We start with a minibinder of 71 residues, set against an SCP domain-containing protein from the tapeworm family Diphyllobothriidae. Every structure and outcome here is a computational prediction, and none comes from an assay.

The target sequence is: MKYFFFPRARAWHGCKPLVFDEDLAIGALRHAREIIRRKNMHHSPAKDYGENLFLKEGKPGIRVHGAEATQAWYAEVADYDFNQDVQLPCVRFLLCLEGHFSQCIWTDTKRAGFAVASTPDGTIKVVVAQYKPPGNYIGQWIEKVPAPLNGQKPHPKPSDLSELTTLTMEWGIV

The starting design is: DVIFIEGNAEDAKEEGIKLAREELERTGEVPVKMLLLIFDKDGNIWGKANLTLYKDGSPEFILEVPRIHHQ

Modelled complex:
Amino acid sequence: MKYFFFPRARAWHGCKPLVFDEDLAIGALRHAREIIRRKNMHHSPAKDYGENLFLKEGKPGIRVHGAEATQAWYAEVADYDFNQDVQLPCVRFLLCLEGHFSQCIWTDTKRAGFAVASTPDGTIKVVVAQYKPPGNYIGQWIEKVPAPLNGQKPHPKPSDLSELTTLTMEWGIV
Amino acid sequence: DVIFIEGNAEDAKEEGIKLAREELERTGEVPVKMLLLIFDKDGNIWGKANLTLYKDGSPEFILEVPRIHHQ
């Protein structure tokens, strides 16, 4: 069974939806658990996929709902400049700041997997998303991250981003 | 406000909670919210954090780290 991620959000940018990849989801779950085990936020070591990380820490009983991680990642669109690429260090620096959004909308990326892990005491939840082919290659942002087709930066509701994210969250819950 | 931290996520959390408590003392207003930008020793952005300090004194910390490919 194939699941599509971000069909609405990617369509706003003229991109095809991402196809669910079970191997990426399994890898995402493994890495979310590794972050919890190490008590340290870090990227997984393999370089043949992209990766977005989200960690929430608070009182016992914290929740990460529906598309919350995806919404936080996509919300970077508000400050994103679609006409910039890496000519100056300060511009490269700013593009790296919005690198969660740029991975979500990367034109060449076709497949994704998501997972969630929690500490037993319920004070930390980690969401990992992995993407193939990887995005965020330095120097490729103008070409690979298209502006919205209608010329307006979207203000998505959680439901605009959650069609397959809820299944991914339930898939990865420990 | 936007706060720049050189270090790691734990340094950002510790400094963020300290600054949020100082802001609460100064203004008396809750929740206190802060955006923390975290830089590695080479000056590259490593990640960002949103810290919320609630009325009961409890902090909530959201940390996000993108992956950037150099080749």
């Amino acid at each position: 069974m194939k699941y599509f991620f971000f069909p609405r959000a990617r369509a706003w940018h003229g991109c095809k939806p991402l196809v669910f990849d079970e191997d990426l989801a399994i890898g995402a779950l493994r890495h979310a658990r590794e972050i919890i085990r190490r008590k340290n936020m870090h990227h997984s070591p393999a370089k043949d996929y992209g990766e977005n990380l989200f960690l929430k820490e608070g009182k016992p009983g914290i929740r990460v709902h529906g598309a919350e991680a995806t919404q936080a990642w996509y919300a970077e669109v508000a400050d994103y400049d679609f006409n910039q690429d890496v000519q100056l260090p300060c511009v490269r620096f700013l593009l790296c700041l919005e690198g969660h959004f740029s991975q979500c909308i990367w034109t060449d990326t076709k497949r994704a997997g998501f997972a969630v892990a929690s500490t037993p005491d319920g004070t930390i939840k980690v969401v990992v998303a992995q993407y193939k082919p990887p995005g965020n290659y330095i120097g490729q942002w103008i070409e690979k991250v298209p502006a919205p087709l209608n010329g307006q930066k979207p203000h998505p509701k959680p439901s605009d981003l959650s069609e397959l994210t809820t299944l991914t969250m339930e898939w990865g819950i420990v | 406000d936007v706060i720049f931290i050189e270090g790691n996520a734990e340094d950002a959390k510790e400094e963020g909670i300290k600054l949020a408590r100082e802001e609460l003392e100064r203004t008396g207003e809750v929740p206190v919210k802060m955006l923390l930008l975290i830089f590695d020793k080479d000056g590259n952005i490593w990640g960002k954090a949103n810290l919320t300090l609630y009325k009961d004194g409890s902090p909530e910390f959201i940390l996000e780290v993108p992956r950037i490919h150099h080749q």

The binder lays its fourth strand alongside a target strand, with binder Phe61, Leu63 and Val65 making backbone hydrogen bonds to target Glu57, Leu55 and Leu53. Its tail continues past target His43 and His100 to the loop around Asn136. Off to one side, binder Phe39 and Ile45 rest against target Phe93. Each design changes one binder residue in the parent sequence, meaning the best we have so far.

We begin with Leu63 to Tyr, in the fourth strand, which leaves the binder predicted to be about as sticky toward the target as before. Leucine packs against target Met41 and hydrogen-bonds to the backbone of Leu55. Tyrosine does both and also leans on Leu55, while binder Lys48 and Glu64 lose some packing. There seems to be room for a ring, but no net reward, so we keep leucine.

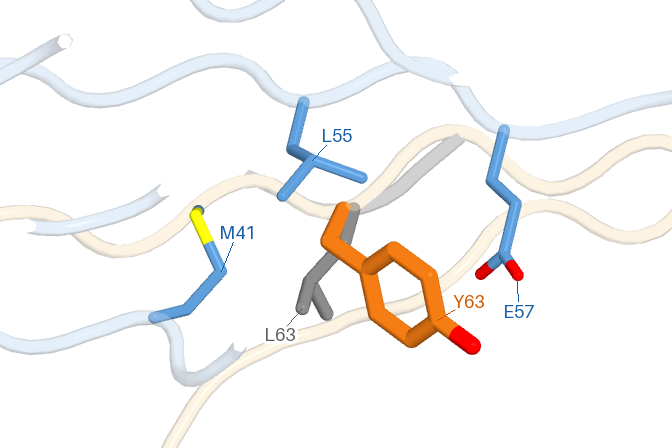
Leu63 to Tyr, with the old side chain in gray, the new one in orange, and target Met41, Leu55 and Glu57 in blue. Only one of the repeated predictions is pictured each time, with dashes for its possible hydrogen bonds; some don't hold up in repeat predictions, and the text doesn't count them.

Pro66 to Gln, in the tail, destabilizes the modelled complex. Both residues pack against target Gly99 and His100 and hydrogen-bond to His43 through the backbone. Glutamine adds hydrogen bonds to Gly99 and His100, although neighboring binder Val65 loses its bond to His43. Proline's rigidity may be worth more than the extra polar contacts, and it stays.

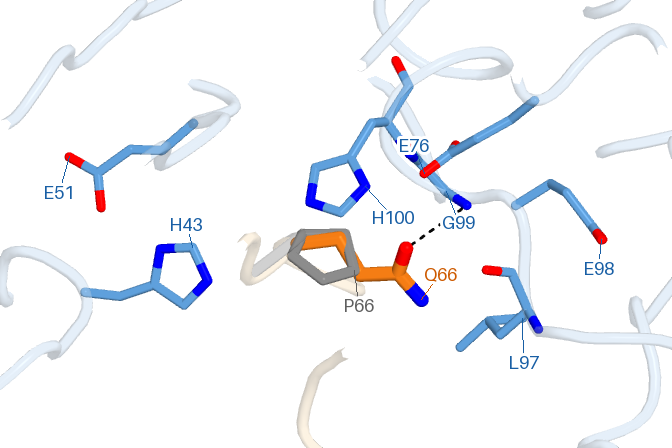
Pro66 to Gln, with target His43, Gly99 and His100.

Lys13 to Phe, in the binder's first helix, is predicted to impair binding. Lysine lies against target Glu57 and forms a salt bridge with it, whereas phenylalanine only grazes that residue. The lost charge pair is the likely cost, and we retain lysine.

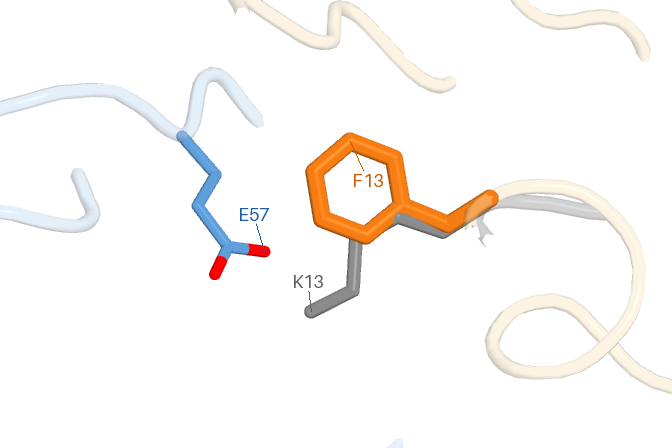
Lys13 to Phe, beside target Glu57.

His69 to Gly, farther along the tail, seems from the calculation to hurt binding. Histidine packs against target Pro134 and Tyr137, and hydrogen-bonds to the backbone at Lys47, Gly135, Asn136 and Ile138. Glycine merely brushes Asn136 and Ile138, and binder Val65, Arg67 and Ile68 lose packing too. Removing the side chain probably loosens this whole stretch, so the parent sequence stands.

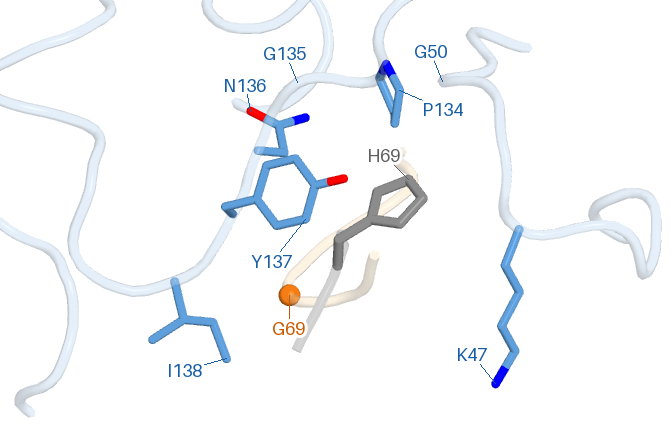
His69 to Gly, with target Lys47 and the loop from Pro134 to Ile138.

Phe61 to Glu, back in the fourth strand, renders the binder less sticky in the prediction. The backbone hydrogen bond to target Glu57 survives, but the new side chain puts a negative charge close to that glutamate. Repulsion is the natural reading, and we drop the substitution.

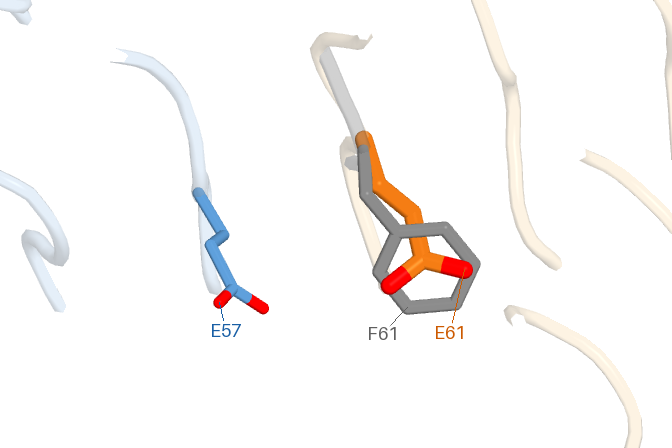
Phe61 to Glu, beside target Glu57.

Glu64 to Met, in the same strand, stabilizes the computed complex. Glutamate packs against target Phe54 but sits near Glu76, another acid. Methionine keeps Phe54 and reaches Ala72, Trp73 and His100, although binder Val65 loses its backbone bond to Leu53. A flexible, nonpolar side chain plausibly suits this largely hydrophobic patch while also removing the repulsion. The Met64 design becomes the parent sequence.

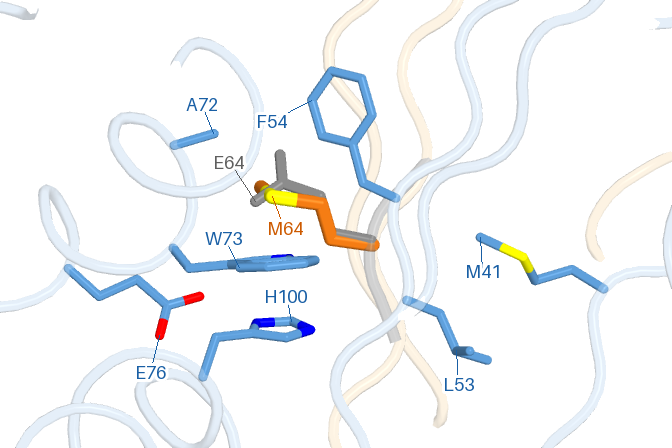
Glu64 to Met, with target Phe54, Ala72, Trp73, Glu76 and His100.

Earlier in that strand, Glu60 to Arg appears to have little effect on predicted binding. Glutamate rests against target Lys56, and arginine brings a like charge near it. Elsewhere, binder Val65 recovers its bond to Leu53 and binder Ile45 slips off Phe93. We might expect a penalty for reversing the charge, but none is evident. Glutamate stays.

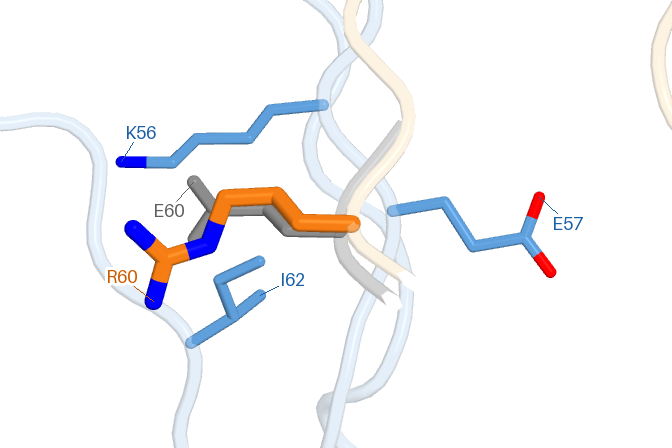
Glu60 to Arg, with target Lys56, Glu57 and Ile62.

Phe61 to Leu seems not to matter for computed binding. Either residue holds target Glu57 through the backbone, though with leucine, binder Arg67 loses its salt bridge to target Glu51. The aromatic ring looks dispensable, which supports charge as the trouble with glutamate here. The parent sequence is unchanged.

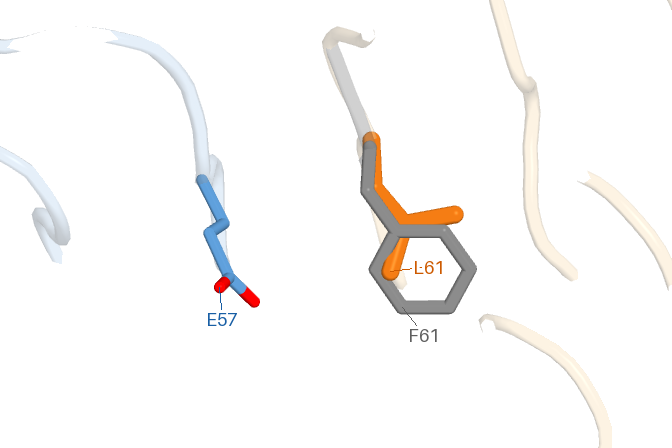
Phe61 to Leu, beside target Glu57.

His69 to Asn makes the modelled binder neither more nor less sticky. Asparagine gives up target Lys47 and Pro134, but keeps the packing on Tyr137 and the hydrogen bonds to Gly135, Asn136 and Ile138. Unlike glycine, it apparently preserves enough of the hold on this loop. With no gain, we stay with histidine.

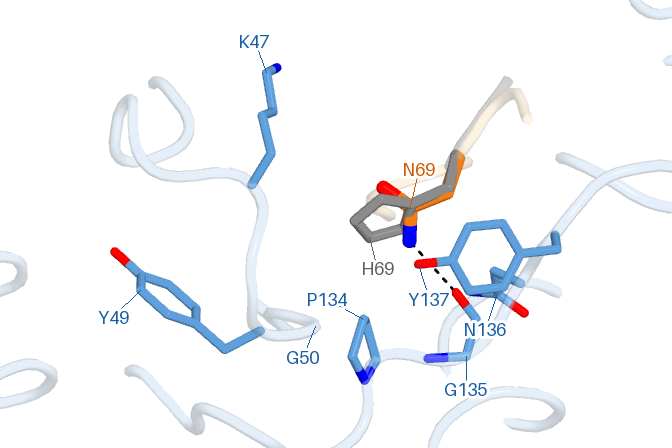
His69 to Asn, with target Lys47, Pro134, Gly135, Asn136 and Tyr137.

Gln71 to Ile, at the tip of the tail, leaves the predicted complex about as stable. Glutamine hydrogen-bonds to the backbone of target Ile138, while isoleucine scarcely reaches that residue. A bond at a free chain end may simply be worth little. We do not carry this forward.

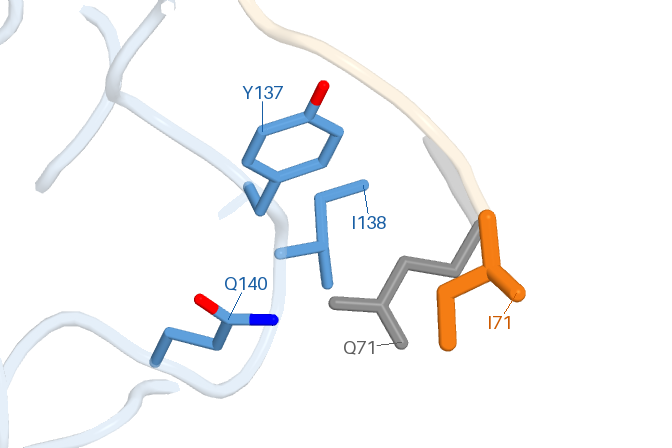
Gln71 to Ile, with target Tyr137, Ile138 and Gln140.

His69 to Lys appears, in the model, to make no real difference to binding. Lysine loses the hydrogen bond to target Gly135, but retains those to Lys47, Asn136 and Ile138, and packs along Pro134, Asn136 and Tyr137. So quite different side chains can serve here, perhaps because the backbone bonds persist. Histidine remains.

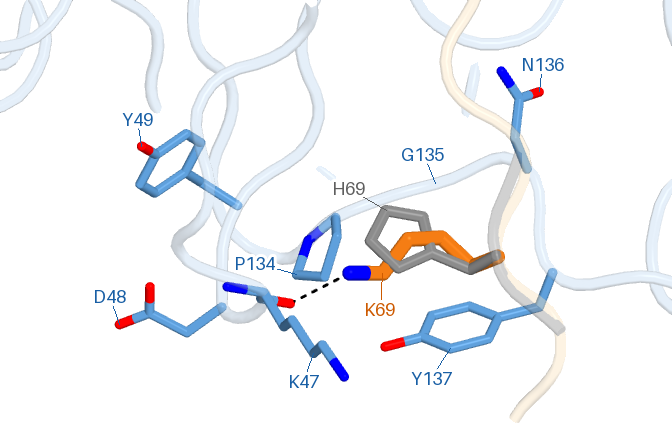
His69 to Lys, with target Lys47, Pro134, Asn136 and Tyr137.

Trp46 to Leu, in the third strand, seems neither to help nor to hurt predicted binding. Tryptophan lies against target Met41, and the smaller leucine finds no lasting partner. Binder Phe39, Ile45 and Ile68 also lose packing, on target Phe93, Leu97 and Cys96 respectively. That suggests these hydrophobic contacts carry little load. We keep the parent sequence.

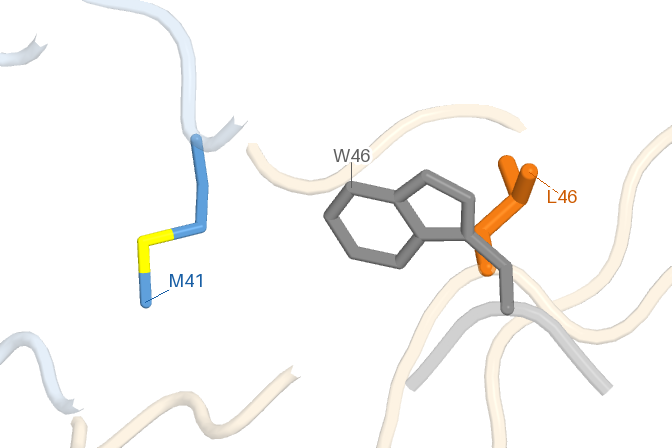
Trp46 to Leu, near target Met41.

In the adjoining loop, Ile45 to Leu leaves the binder's computed stickiness much the same. Isoleucine touches target Phe93, Cys96 and Leu97, and leucine keeps all but Cys96. This patch seems indifferent to where the side chain branches, and isoleucine stays.

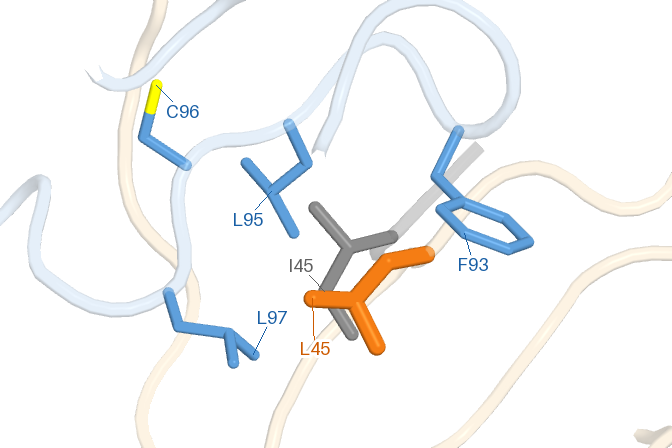
Ile45 to Leu, with target Phe93, Cys96 and Leu97.

Phe61 to Met leaves the stability of the modelled complex essentially unchanged. The backbone hydrogen bond to target Glu57 is there before and after. Phenylalanine, leucine and methionine thus look interchangeable, as we would expect if the main chain does the work. We retain phenylalanine.

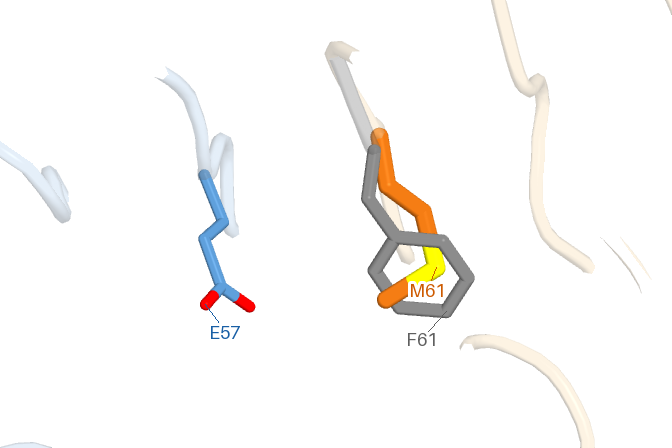
Phe61 to Met, beside target Glu57.

Arg67 to Asn, in the tail, is predicted to improve binding. Arginine has an extensive network: a salt bridge to target Glu51, packing on His43 and Gly50, and hydrogen bonds to Ser44, Ala46 and Tyr49, among others. It also sits near the positive Lys47. Asparagine instead hydrogen-bonds to Glu51, Asn52, Gly99 and His100, and packs against the last two.

The binder also shifts on the target. Binder Leu63, Ile68 and His69 gain packing on target Leu55, His43 and Ile138, while binder Leu37 and Lys48 let go of Leu97. A compact, uncharged residue may let the tail settle more favorably, though we cannot pin the gain on any one contact. Asn67 joins Met64 in the parent sequence.

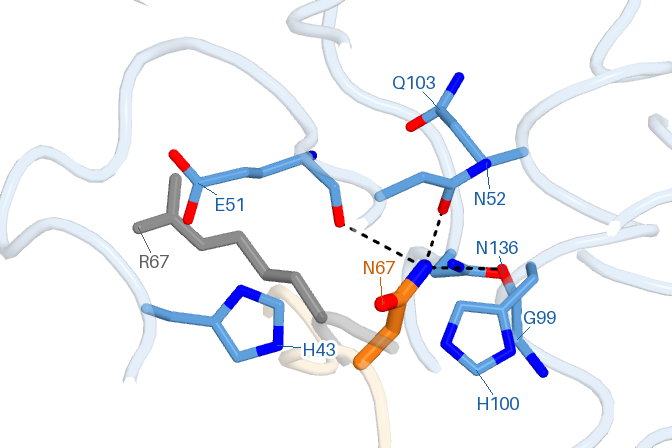
Arg67 to Asn, with target His43, Glu51, Asn52, Gly99 and His100.

His69 to Val seems not to matter for predicted binding. In the shifted arrangement, histidine rests on target Ile138 and Trp141. Valine keeps these, adds packing on Leu94, Leu95 and Cys96, and makes a backbone hydrogen bond to Leu94. A nonpolar residue fits those surroundings, yet the added contacts bring no clear benefit, so histidine stays.

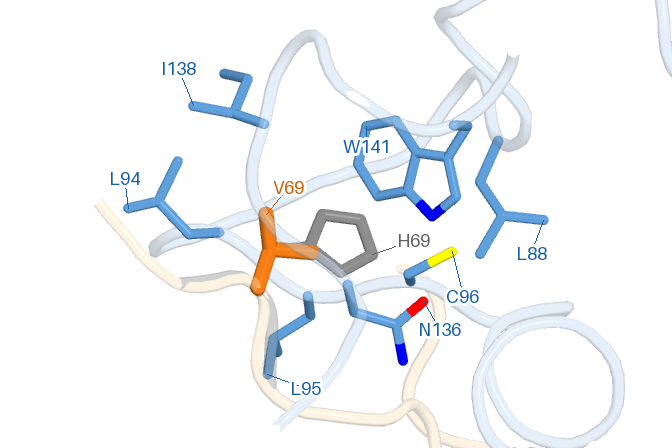
His69 to Val, with target Leu94, Leu95, Cys96, Ile138 and Trp141.

Phe39 to Lys, in the second strand, renders the binder stickier in the calculation. By now phenylalanine only skims target Phe93, and lysine has no persistent target contact at all. Elsewhere, binder Lys48 gains a salt bridge to target Glu98. The effect may be indirect, since the contacts at position 39 do not explain it. Lys39 enters the parent sequence.

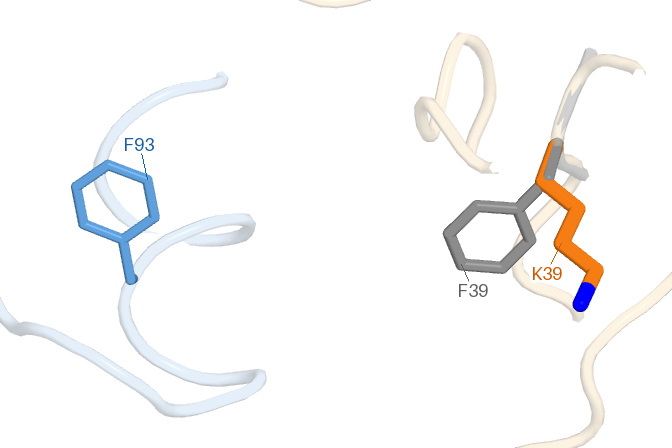
Phe39 to Lys, near target Phe93.

Asn67 to Pro leaves the computed complex about equally stable. Proline gives up asparagine's hydrogen bonds to target Glu51, Asn52, Glu98 and Gly99, and simply packs against Gly99 and His100. Binder Val65 gains packing on His43, and the salt bridge from binder Lys48 to Glu98 disappears. So neither that bridge nor asparagine's bonds look essential, and what asparagine and proline share is being small and uncharged. We keep asparagine.

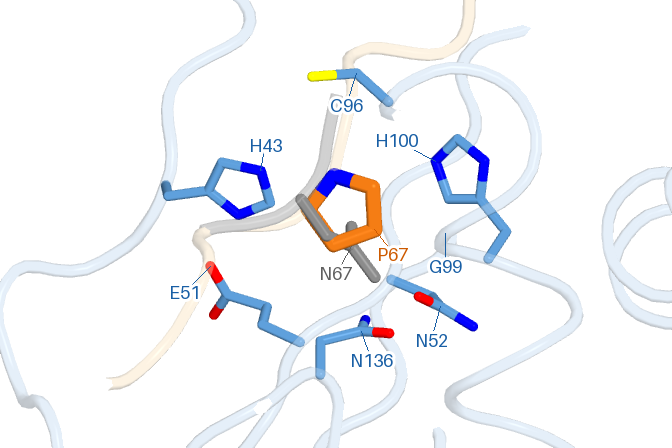
Asn67 to Pro, with target Glu51, Asn52, Gly99 and His100.

That brings us to the best design overall, which carries Phe39 to Lys, Glu64 to Met and Arg67 to Asn. It is predicted to bind far better than the starting design, and its interface is modelled with confidence.

Its sequence is: DVIFIEGNAEDAKEEGIKLAREELERTGEVPVKMLLLIKDKDGNIWGKANLTLYKDGSPEFILMVPNIHHQ

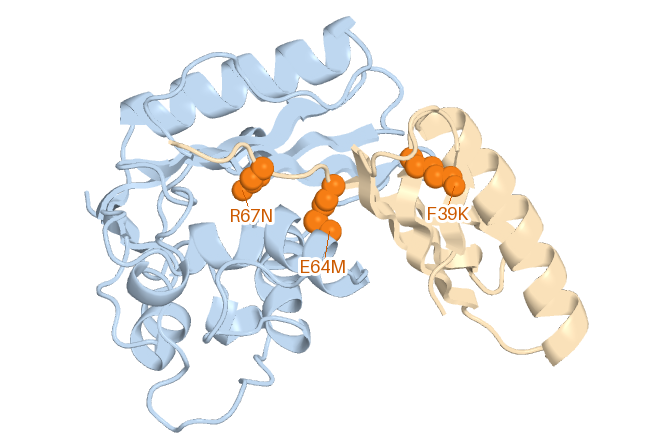
The whole final complex, with the target in pale blue, the binder in pale orange, and side chains that differ from the start as orange spheres.

So what does this target want from a binder? The predictions favor a strand paired with its own, held by backbone bonds from binder positions 61 and 63 to target Glu57 and Leu55. They favor a nonpolar side chain such as methionine at 64, against target Phe54 and Ala72, and a lysine at 13 to meet Glu57. In the tail, they favor proline at 66 and a compact, uncharged residue at 67, beside target Gly99. Position 69, near target Ile138, accepts varied side chains but seems to need one. Lysine is preferred to phenylalanine at 39, for reasons that remain unclear.

The predictions argue against acids at 61 and 64, near target Glu57 and Glu76, and against phenylalanine at 13, glutamine at 66, arginine at 67 and glycine at 69. The substitutions tried at 45, 46, 60, 63 and 71 make little difference. Above all, extra contacts alone do not make a better design here: the predictions favor a well-seated strand and tail, with side chains that suit the charge and space around them.